A nanobody against an archaeal DNA-binding protein

A patch of protein surface that mixes hydrocarbon with charge poses a double problem: a partner must cover the nonpolar groups while leaving the polar ones in contact with water or a suitable counterpart. The site on this archaeal DNA-binding protein was such a patch, with helices bearing leucine, isoleucine and tyrosine among charged and amide side chains, and an adjoining loop carrying an arginine.

Target sequence: MSEMTEEGEEGNASAYEKALEEARKERIAELQRRETLKQLLEPAAYERLANIRAASPQTYQQLASLVIYLYQNGQLRGKLSEEALQQLIGKIVSNRRETKITRISK

Starting binder, a 120-residue nanobody: QVQLQESGGGLVQPGGSLRLSCTASESTSSIFVMGWYRQISGKERELVARISLIDGRIDYSDSVKGRFTITRDNTKNTVYLQMNSLKRGDTAVYYCNAGIVTSSGPKEIWGQGTQVTVSS

Predicted starting complex, target first:
Amino acid sequence: MSEMTEEGEEGNASAYEKALEEARKERIAELQRRETLKQLLEPAAYERLANIRAASPQTYQQLASLVIYLYQNGQLRGKLSEEALQQLIGKIVSNRRETKITRISK
Amino acid sequence: QVQLQESGGGLVQPGGSLRLSCTASESTSSIFVMGWYRQISGKERELVARISLIDGRIDYSDSVKGRFTITRDNTKNTVYLQMNSLKRGDTAVYYCNAGIVTSSGPKEIWGQGTQVTVSS
């Protein structure tokens, strides 16, 4: 004769619900960050950041954090241009030593 | 790991001048801002001057505007603080500060500080 406990099933459902709520909070935080970044970047720079997000999540995270840091420390006035974003990308690549994102321009 | 080396502090009479320097180690080029803070005895550490390595923007505290000048040597990861018309109220430990990119996000690095004493 097998026994089942309601506490075991409720515990599993509660853990599942907590995991869902944490995932939802993380998604909301990321969407809020993207809205912040949209306000801090010129449209061309924001588009490039979005392309980086799709192609290289690690580079995106470092770059997003750096842009927000500059804003929070009063070093970002006006919107960040695509040229300034490229310089920030250079700082990230130099720190890694593994791979450089190289852009050839005239 | 980035390290900051300060020099140039010392004793000077009111009205005098000093030039501080701060060099970041050549182990990284990930620095995006450098500058100077000071701690006057009994007070909180305060910004003196900083310069962005992204766009060259310079910020000064109101208490030093017109008397202090921050400059950068782009080839050496070095910043200088020219301190003119020094007052007894400028007596403090002066700290170099840098913002660096790391794999876990931006971080601040601090020097060990150099004493500036303005006294007759």
């Amino acid at each position: 004769m097998s026994e089942m406990t309601e506490e075991g099933e409720e515990g599993n459902a509660s853990a599942y619900e907590k995991a869902l709520e944490e995932a939802r909070k993380e998604r909301i935080a990321e969407l809020q960050r993207r809205e912040t970044l949209k306000q801090l970047l010129e449209p061309a720079a924001y588009e490039r950041l979005a392309n980086i997000r799709a192609a290289s999540p690690q580079t995106y995270q470092q770059l997003a954090s750096l842009v927000i840091y500059l804003y929070q420390n009063g070093q970002l006035r006006g919107k960040l241009s695509e040229e300034a974003l490229q310089q920030l990308i250079g700082k990230i690549v130099s720190n890694r030593r593994e791979t450089k994102i190289t852009r050839i321009s005239k | 790991q980035v390290q900051l080396q300060e020099s140039g502090g010392g004793l000077v009479q009111p009205g005098g001048s000093l030039r501080l320097s701060c060099t970041a180690s050549e182990s990284t080029s990930s620095i995006f801002v450098m500058g100077w803070y000071r701690q006057i005895s009994g007070k909180e550490r305060e910004l003196v001057a900083r310069i962005s390595l992204i766009d060259g923007r310079i910020d000064y505290s109101d208490s030093v505007k017109g008397r202090f000048t921050i400059t950068r040597d782009n080839t050496k990861n070095t910043v200088y603080l020219q301190m003119n018309s020094l007052k007894r109220g400028d007596t403090a430990v002066y700290y170099c500060n840098a913002g660096i990119v790391t794999s876990s996000g931006p971080k601040e690095i601090w020097g060990q500080g150099t004493q500036v004493t303005v006294s007759s």

Numbering is sequential along each chain and follows no antibody scheme. All structures and binding effects were computed rather than measured, and may be mistaken.

All three binding loops met the target in the starting model. Phe32 of CDR1 lay against the target's Leu66, Tyr69 and Leu70. Ile54 of CDR2 rested on Ala84, Leu88 and Lys91, and the binder's Asp59 formed a salt bridge with Arg77. From CDR3, Val101 reached Leu66 and Ile92, while Pro106 met Leu66 and Tyr69. Each variant was built on, and compared with, the incumbent, the best design up to that point.

1. Thr102→Ser with Ser103→Trp, both in CDR3, was predicted to impair binding. The backbone of Thr102 had hydrogen-bonded to the target's Gln62, while Ser103 had only grazed Gln62 and Asn95. The variant could not be placed with confidence. A large indole may fit poorly at this polar margin, but the loss of threonine's methyl group could also have mattered.

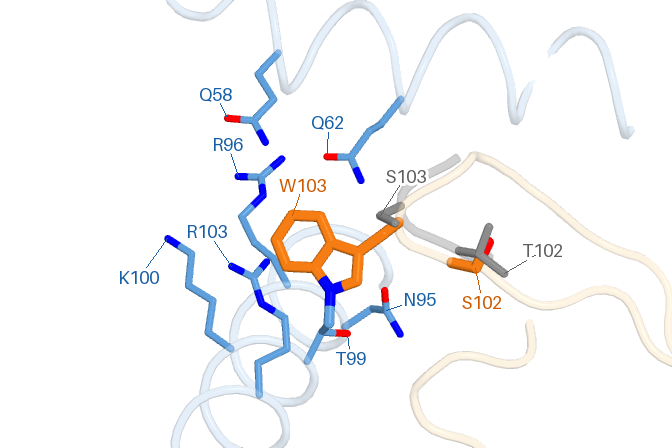
Thr102→Ser and Ser103→Trp near Gln62, Asn95 and Arg96, with old side chains in gray, new ones in orange and target residues in blue. Dashes in these pictures mark polar contacts in a single prediction; the text counts only contacts that most of the models share.

2. Ser103→Tyr alone was also computed to be unfavorable. Serine's light contact with the target's Gln62 and Asn95 gave way to a model with no reliable pose. Together with the tryptophan variant, this suggested that the position accommodates aromatic bulk poorly. The starting design remained the incumbent.

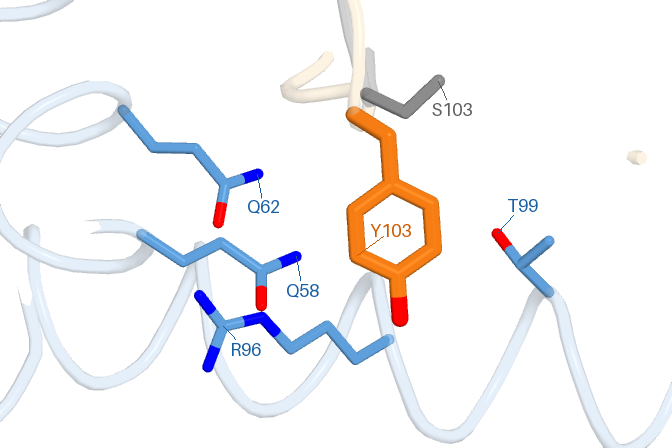
Ser103→Tyr with the target's Gln58, Gln62, Arg96 and Thr99.

3. A variant combining Ile54→Ala in CDR2 and Pro106→Leu in CDR3 was less likely to bind, by the model, and its position on the target was uncertain. Alanine removed most of the hydrocarbon that had covered the target's Ala84, Leu88 and Lys91. Leucine replaced the backbone-restraining ring that had lain on Leu66 and Tyr69. Either mutation could have been responsible.

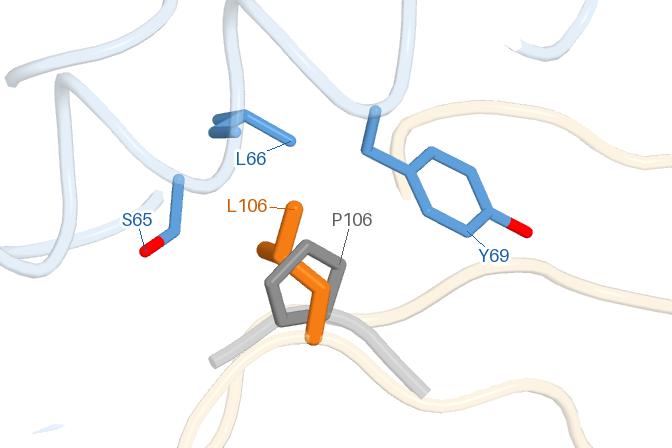
Pro106→Leu beside Ser65, Leu66 and Tyr69, with the variant laid onto the earlier design's pose.

4. Ser30→Ile in CDR1 was predicted to improve binding. Serine had rested against the target's Asn95, whereas isoleucine reached both Asn95 and Ser94. Even polar residues offer carbon atoms to pack against, and the larger, branched side chain probably covered more of this helix surface. The variant became the incumbent.

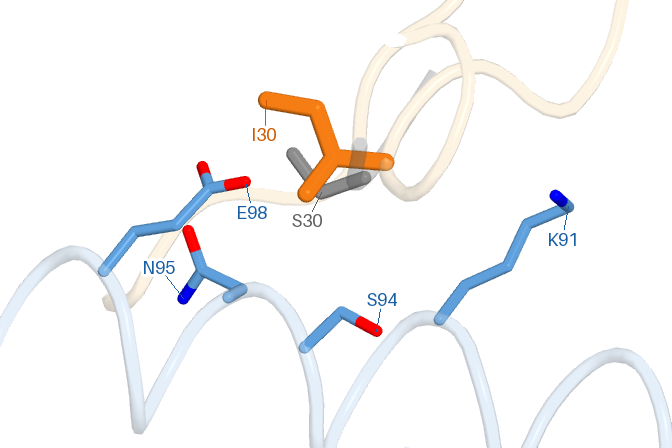
Ser30→Ile with the target's Lys91, Ser94, Asn95 and Glu98.

5. With Arg57→Gly in CDR2, the nanobody was predicted to bind far better. Arg57 had pressed against the target's Arg77, bringing two positive charges together. Glycine hardly touched that residue, and elsewhere the binder's Val101 lost contact with Leu66. A large gain despite reduced packing pointed to relief of electrostatic repulsion. Gly57 joined Ile30 in the incumbent.

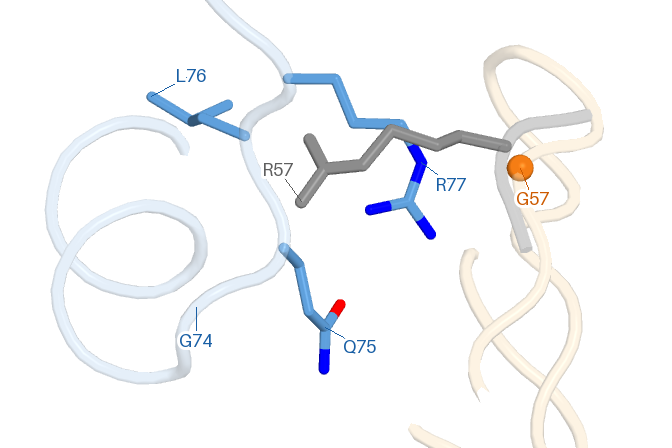
Arg57→Gly beside the target loop from Gly74 to Arg77.

6. The pairing of Ile54→Leu and Thr102→Val was computed to be strongly unfavorable. In the incumbent, Ile54 lay across the target's Ala84, Gln87, Leu88 and Lys91, of which leucine kept only Leu88 and Lys91. Thr102 by now merely brushed Gln62 and Asn95, and valine brushed Asn95 alone. Moving the branch point at 54 may have spoiled the fit, although the hydroxyl lost at 102 could have contributed.

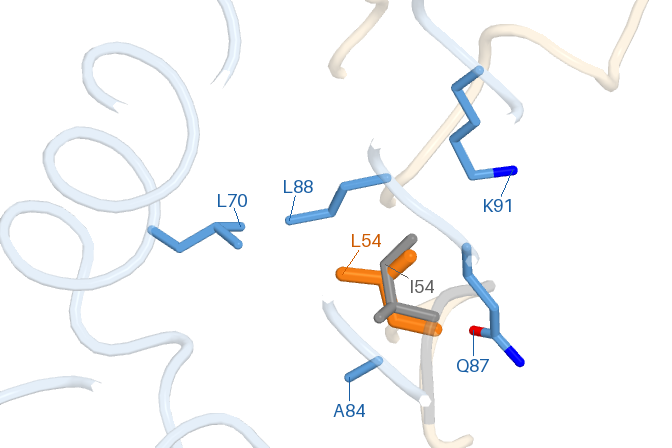
Ile54→Leu with the target's Leu70, Ala84, Gln87, Leu88 and Lys91.

7. Thr28→Ile in CDR1 and Val101→Ile in CDR3 were together predicted to impair binding severely. Position 28, previously without a lasting contact, came just within reach of the target's Lys91. Ile101 kept valine's contacts with Lys91 and Ile92 but exchanged Asn95 for Leu66, and the binder's Ile30 drew away from Ser94. The added hydrocarbon may have shifted the loops, though such modest changes did not readily explain so large a penalty.

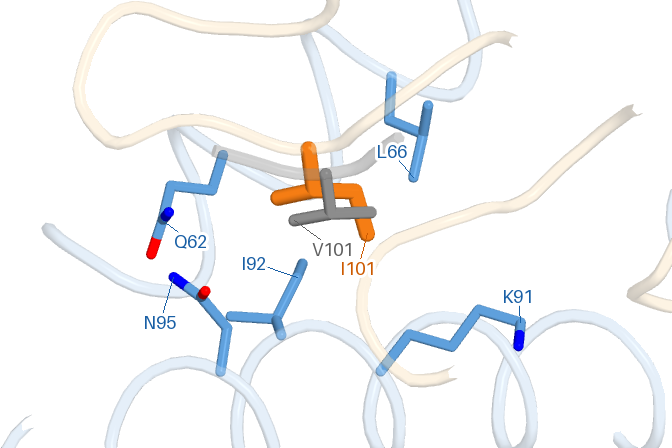
Val101→Ile among the target's Gln62, Leu66, Lys91, Ile92 and Asn95.

8. Ile31→Val in CDR1 left the nanobody much less likely to bind, by the model, and no dependable pose emerged. Ile31 had hydrogen-bonded to the target's Lys91 through its backbone, which valine could in principle do equally well. The contacts therefore did not explain the result; the side chain may have helped to hold the loop in shape.

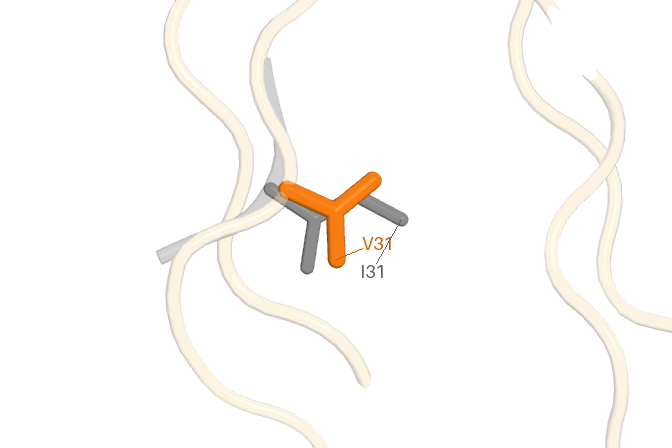
Ile31→Val laid onto the earlier design's pose, with no target residue near enough to be drawn.

9. The variant bearing Ser29→Glu and Ile31→Asp was predicted to bind far worse. Ser29 had skimmed the target's Lys91 and Ser94, and glutamate skimmed only Lys91. Asp31 packed against Lys91 and formed a salt bridge in place of the backbone hydrogen bond. The binder's Ile54 traded Gln87 for Leu70, and Val101 gained Leu66 and a backbone bond to Asn95, but Ile30 lost both Ser94 and Asn95. The ion pair may not have repaid that loss or the cost of stripping water from the new charges.

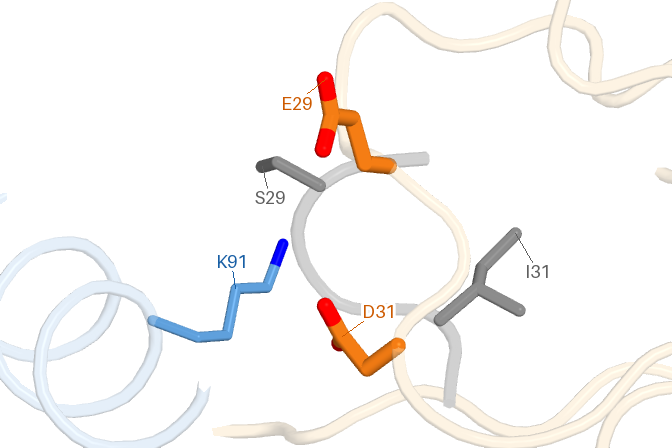
Ser29→Glu and Ile31→Asp near Lys91, with the old binder laid onto the new pose.

10. Ile31→Phe with Ile54→Tyr was computed to be favorable. Phe31 preserved the backbone bond to the target's Lys91. Tyr54 kept Leu88 but left Ala84, Gln87 and Lys91 for Leu70 and Leu80, and it hydrogen-bonded to the backbone of Gln75. The binder's Val33 lost contact with Gln75, and Arg50 lost its bond to the Asn73 backbone. Tyrosine plausibly suited this leucine cluster by offering both a nonpolar ring and a polar tip, but neither mutation was tested alone. Both passed into the incumbent.

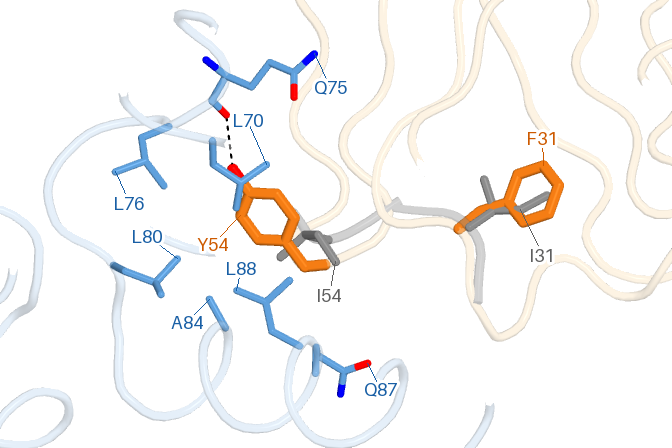
Ile54→Tyr and Ile31→Phe, with target residues including Leu70, Gln75, Leu80 and Leu88.

11. Ser29→Tyr with Gly57→Arg was predicted to impair binding greatly, and the model found no convincing placement. In the incumbent, Ser29 hydrogen-bonded to the target's Glu98, an arrangement that the much longer tyrosine was unlikely to reproduce. Arg57 presumably restored the repulsion from Arg77. This agreed with variant 5, although the penalty could not be divided between the mutations.

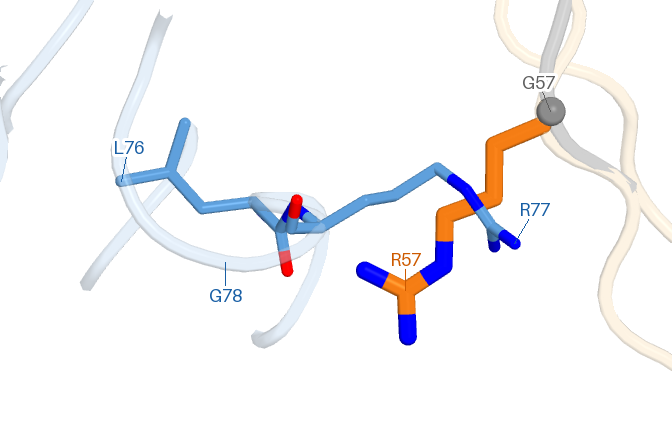
Gly57→Arg near Leu76, Arg77 and Gly78, with the variant laid onto the earlier design's pose.

12. Gly57→Trp, together with Ile100→Leu in CDR3, left predicted binding essentially unchanged. Tryptophan lay against the target's Arg77, which glycine had scarcely reached, and Leu100 grazed Asn95 where isoleucine had made no steady contact. The binder's Val101 gained Gln62, Leu66 and a backbone bond to Asn95. However, Val101 and Phe32 both lost Lys91, and Ser29 lost its bond to Glu98. Gains and losses may have cancelled, and the incumbent was retained.

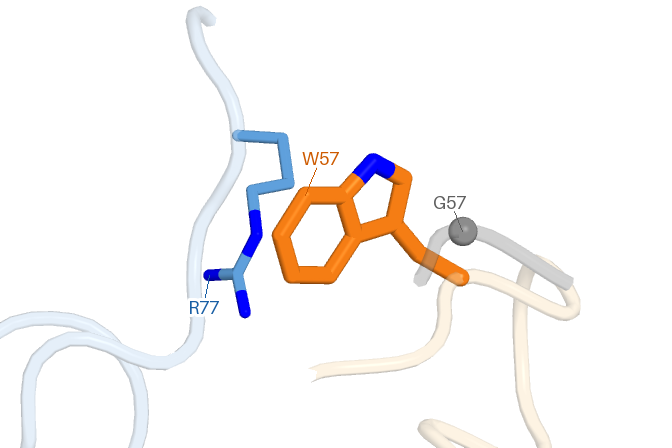
Gly57→Trp beside the target's Arg77.

13. By the model, Pro106→Phe made binding far less likely. Phenylalanine met the same target residues as proline, Leu66 and Tyr69, but the surrounding interface changed. The binder's Phe32 left Tyr69 and gained Leu88 and Ile92, while Arg50 regained the Asn73 backbone. Ser29 lost Glu98, and Ile30 lost Ser94. Proline's compactness or rigidity probably helped to seat the loops, a reading consistent with the leucine of variant 3.

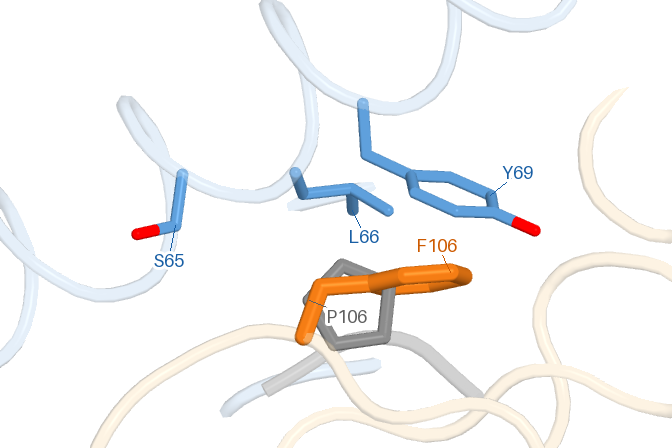
Pro106→Phe with the target's Ser65, Leu66 and Tyr69.

14. For Tyr54→Lys with Val101→Pro, the computed effect was highly unfavorable, and the pose could not be trusted. Lysine substituted a charge for the ring that had covered the target's Leu70, Leu80 and Leu88 and bonded to Gln75. Proline constrained the backbone where valine had met Lys91, Ile92 and Asn95. Either disturbance might have sufficed.

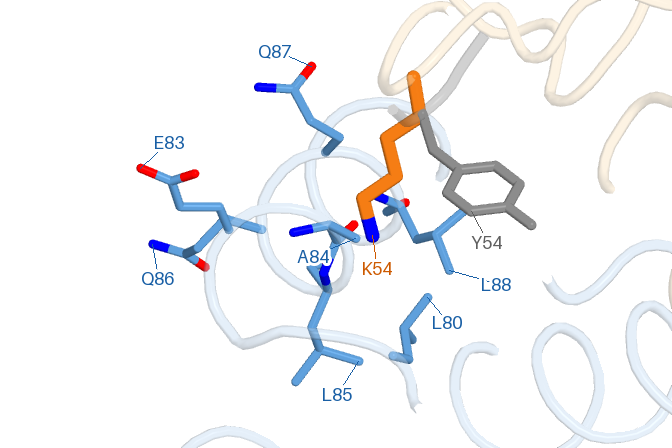
Tyr54→Lys near Leu80, Ala84 and Leu88, with the variant laid onto the earlier design's pose.

15. Ser29→Leu, accompanied by Leu53→Trp in CDR2, was predicted to bind much worse and yielded no well-defined complex. Leucine lacked the hydroxyl that had bonded to the target's Glu98, while tryptophan added bulk where Leu53 had only just reached Lys91. Every replacement of Ser29 had thus fared badly, though always alongside another mutation.

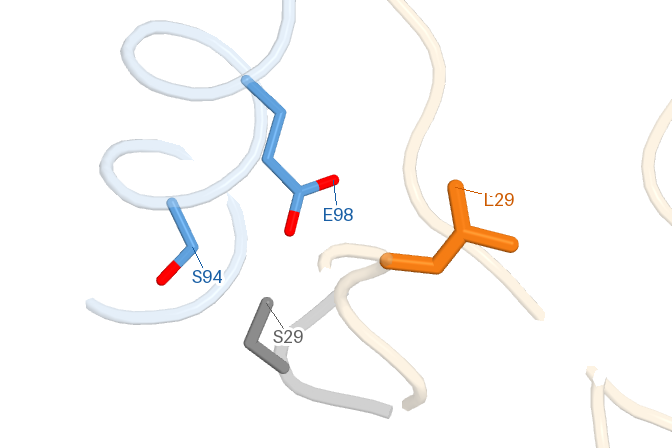
Ser29→Leu near Ser94 and Glu98, with the variant laid onto the earlier design's pose.

16. Gly57→Trp on its own was computed to be about neutral, so the incumbent stood. The indole again lay on the target's Arg77, in place of glycine's marginal contact. Aromatic rings can interact favorably with arginine, but no net benefit appeared here. Because both the smallest and the largest side chain were tolerated, the drawback of Arg57 had probably been its charge.

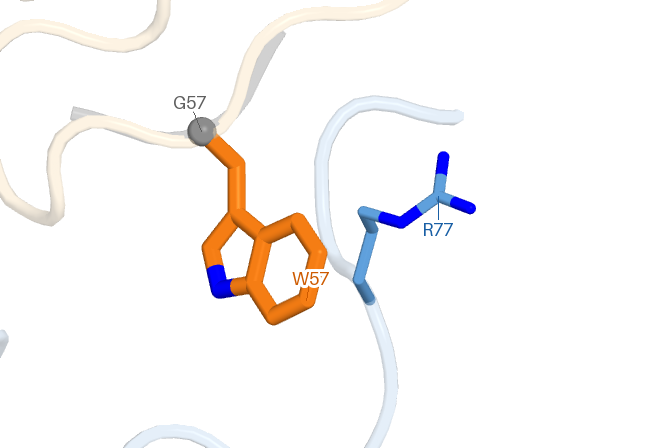
Gly57→Trp with the target's Arg77.

The best design overall was variant 10, which carried Ser30→Ile, Ile31→Phe, Ile54→Tyr and Arg57→Gly. It was predicted to bind far better than the starting nanobody, and its interface was modelled with confidence.

Final sequence: QVQLQESGGGLVQPGGSLRLSCTASESTSIFFVMGWYRQISGKERELVARISLYDGGIDYSDSVKGRFTITRDNTKNTVYLQMNSLKRGDTAVYYCNAGIVTSSGPKEIWGQGTQVTVSS

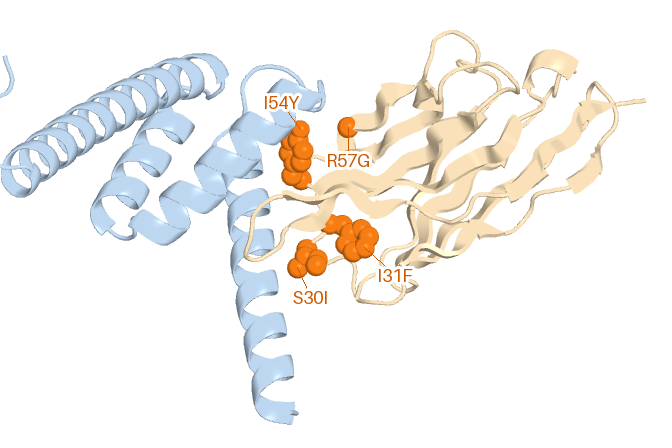
The whole final complex, with the target in pale blue, the binder in pale orange and side chains that differ from the start as orange spheres.

The predictions favored a closely fitted cover for the target's nonpolar surface. The binder's Phe32 lay on Leu66, Tyr69, Leu70 and Lys91, the small, branched Val101 on Lys91, Ile92 and Asn95, and the compact Pro106 on Leu66 and Tyr69. Isoleucine was preferred to serine at 30, against Ser94 and Asn95. Aromatic residues were favored as a pair at 31 and 54, with Tyr54 spanning Leu70, Leu80 and Leu88 and bonding to the Gln75 backbone.

Around this core, the favored design matched the target's polar groups: Ser29 with Glu98, the Phe31 backbone with Lys91, Arg50 with the Gly74 backbone, and Asp59 with Arg77. The clearest preference was for an uncharged residue at 57, facing Arg77. The binder's Glu26 remained close to the like charge of Glu98, an untested liability.

The predictions argued against arginine at 57, aromatic bulk at 103 or 106, and valine at 31. Less certainly, because the mutations came in pairs, they discouraged replacing Ser29 or Val101, introducing aspartate at 31, or placing alanine, leucine or lysine at 54.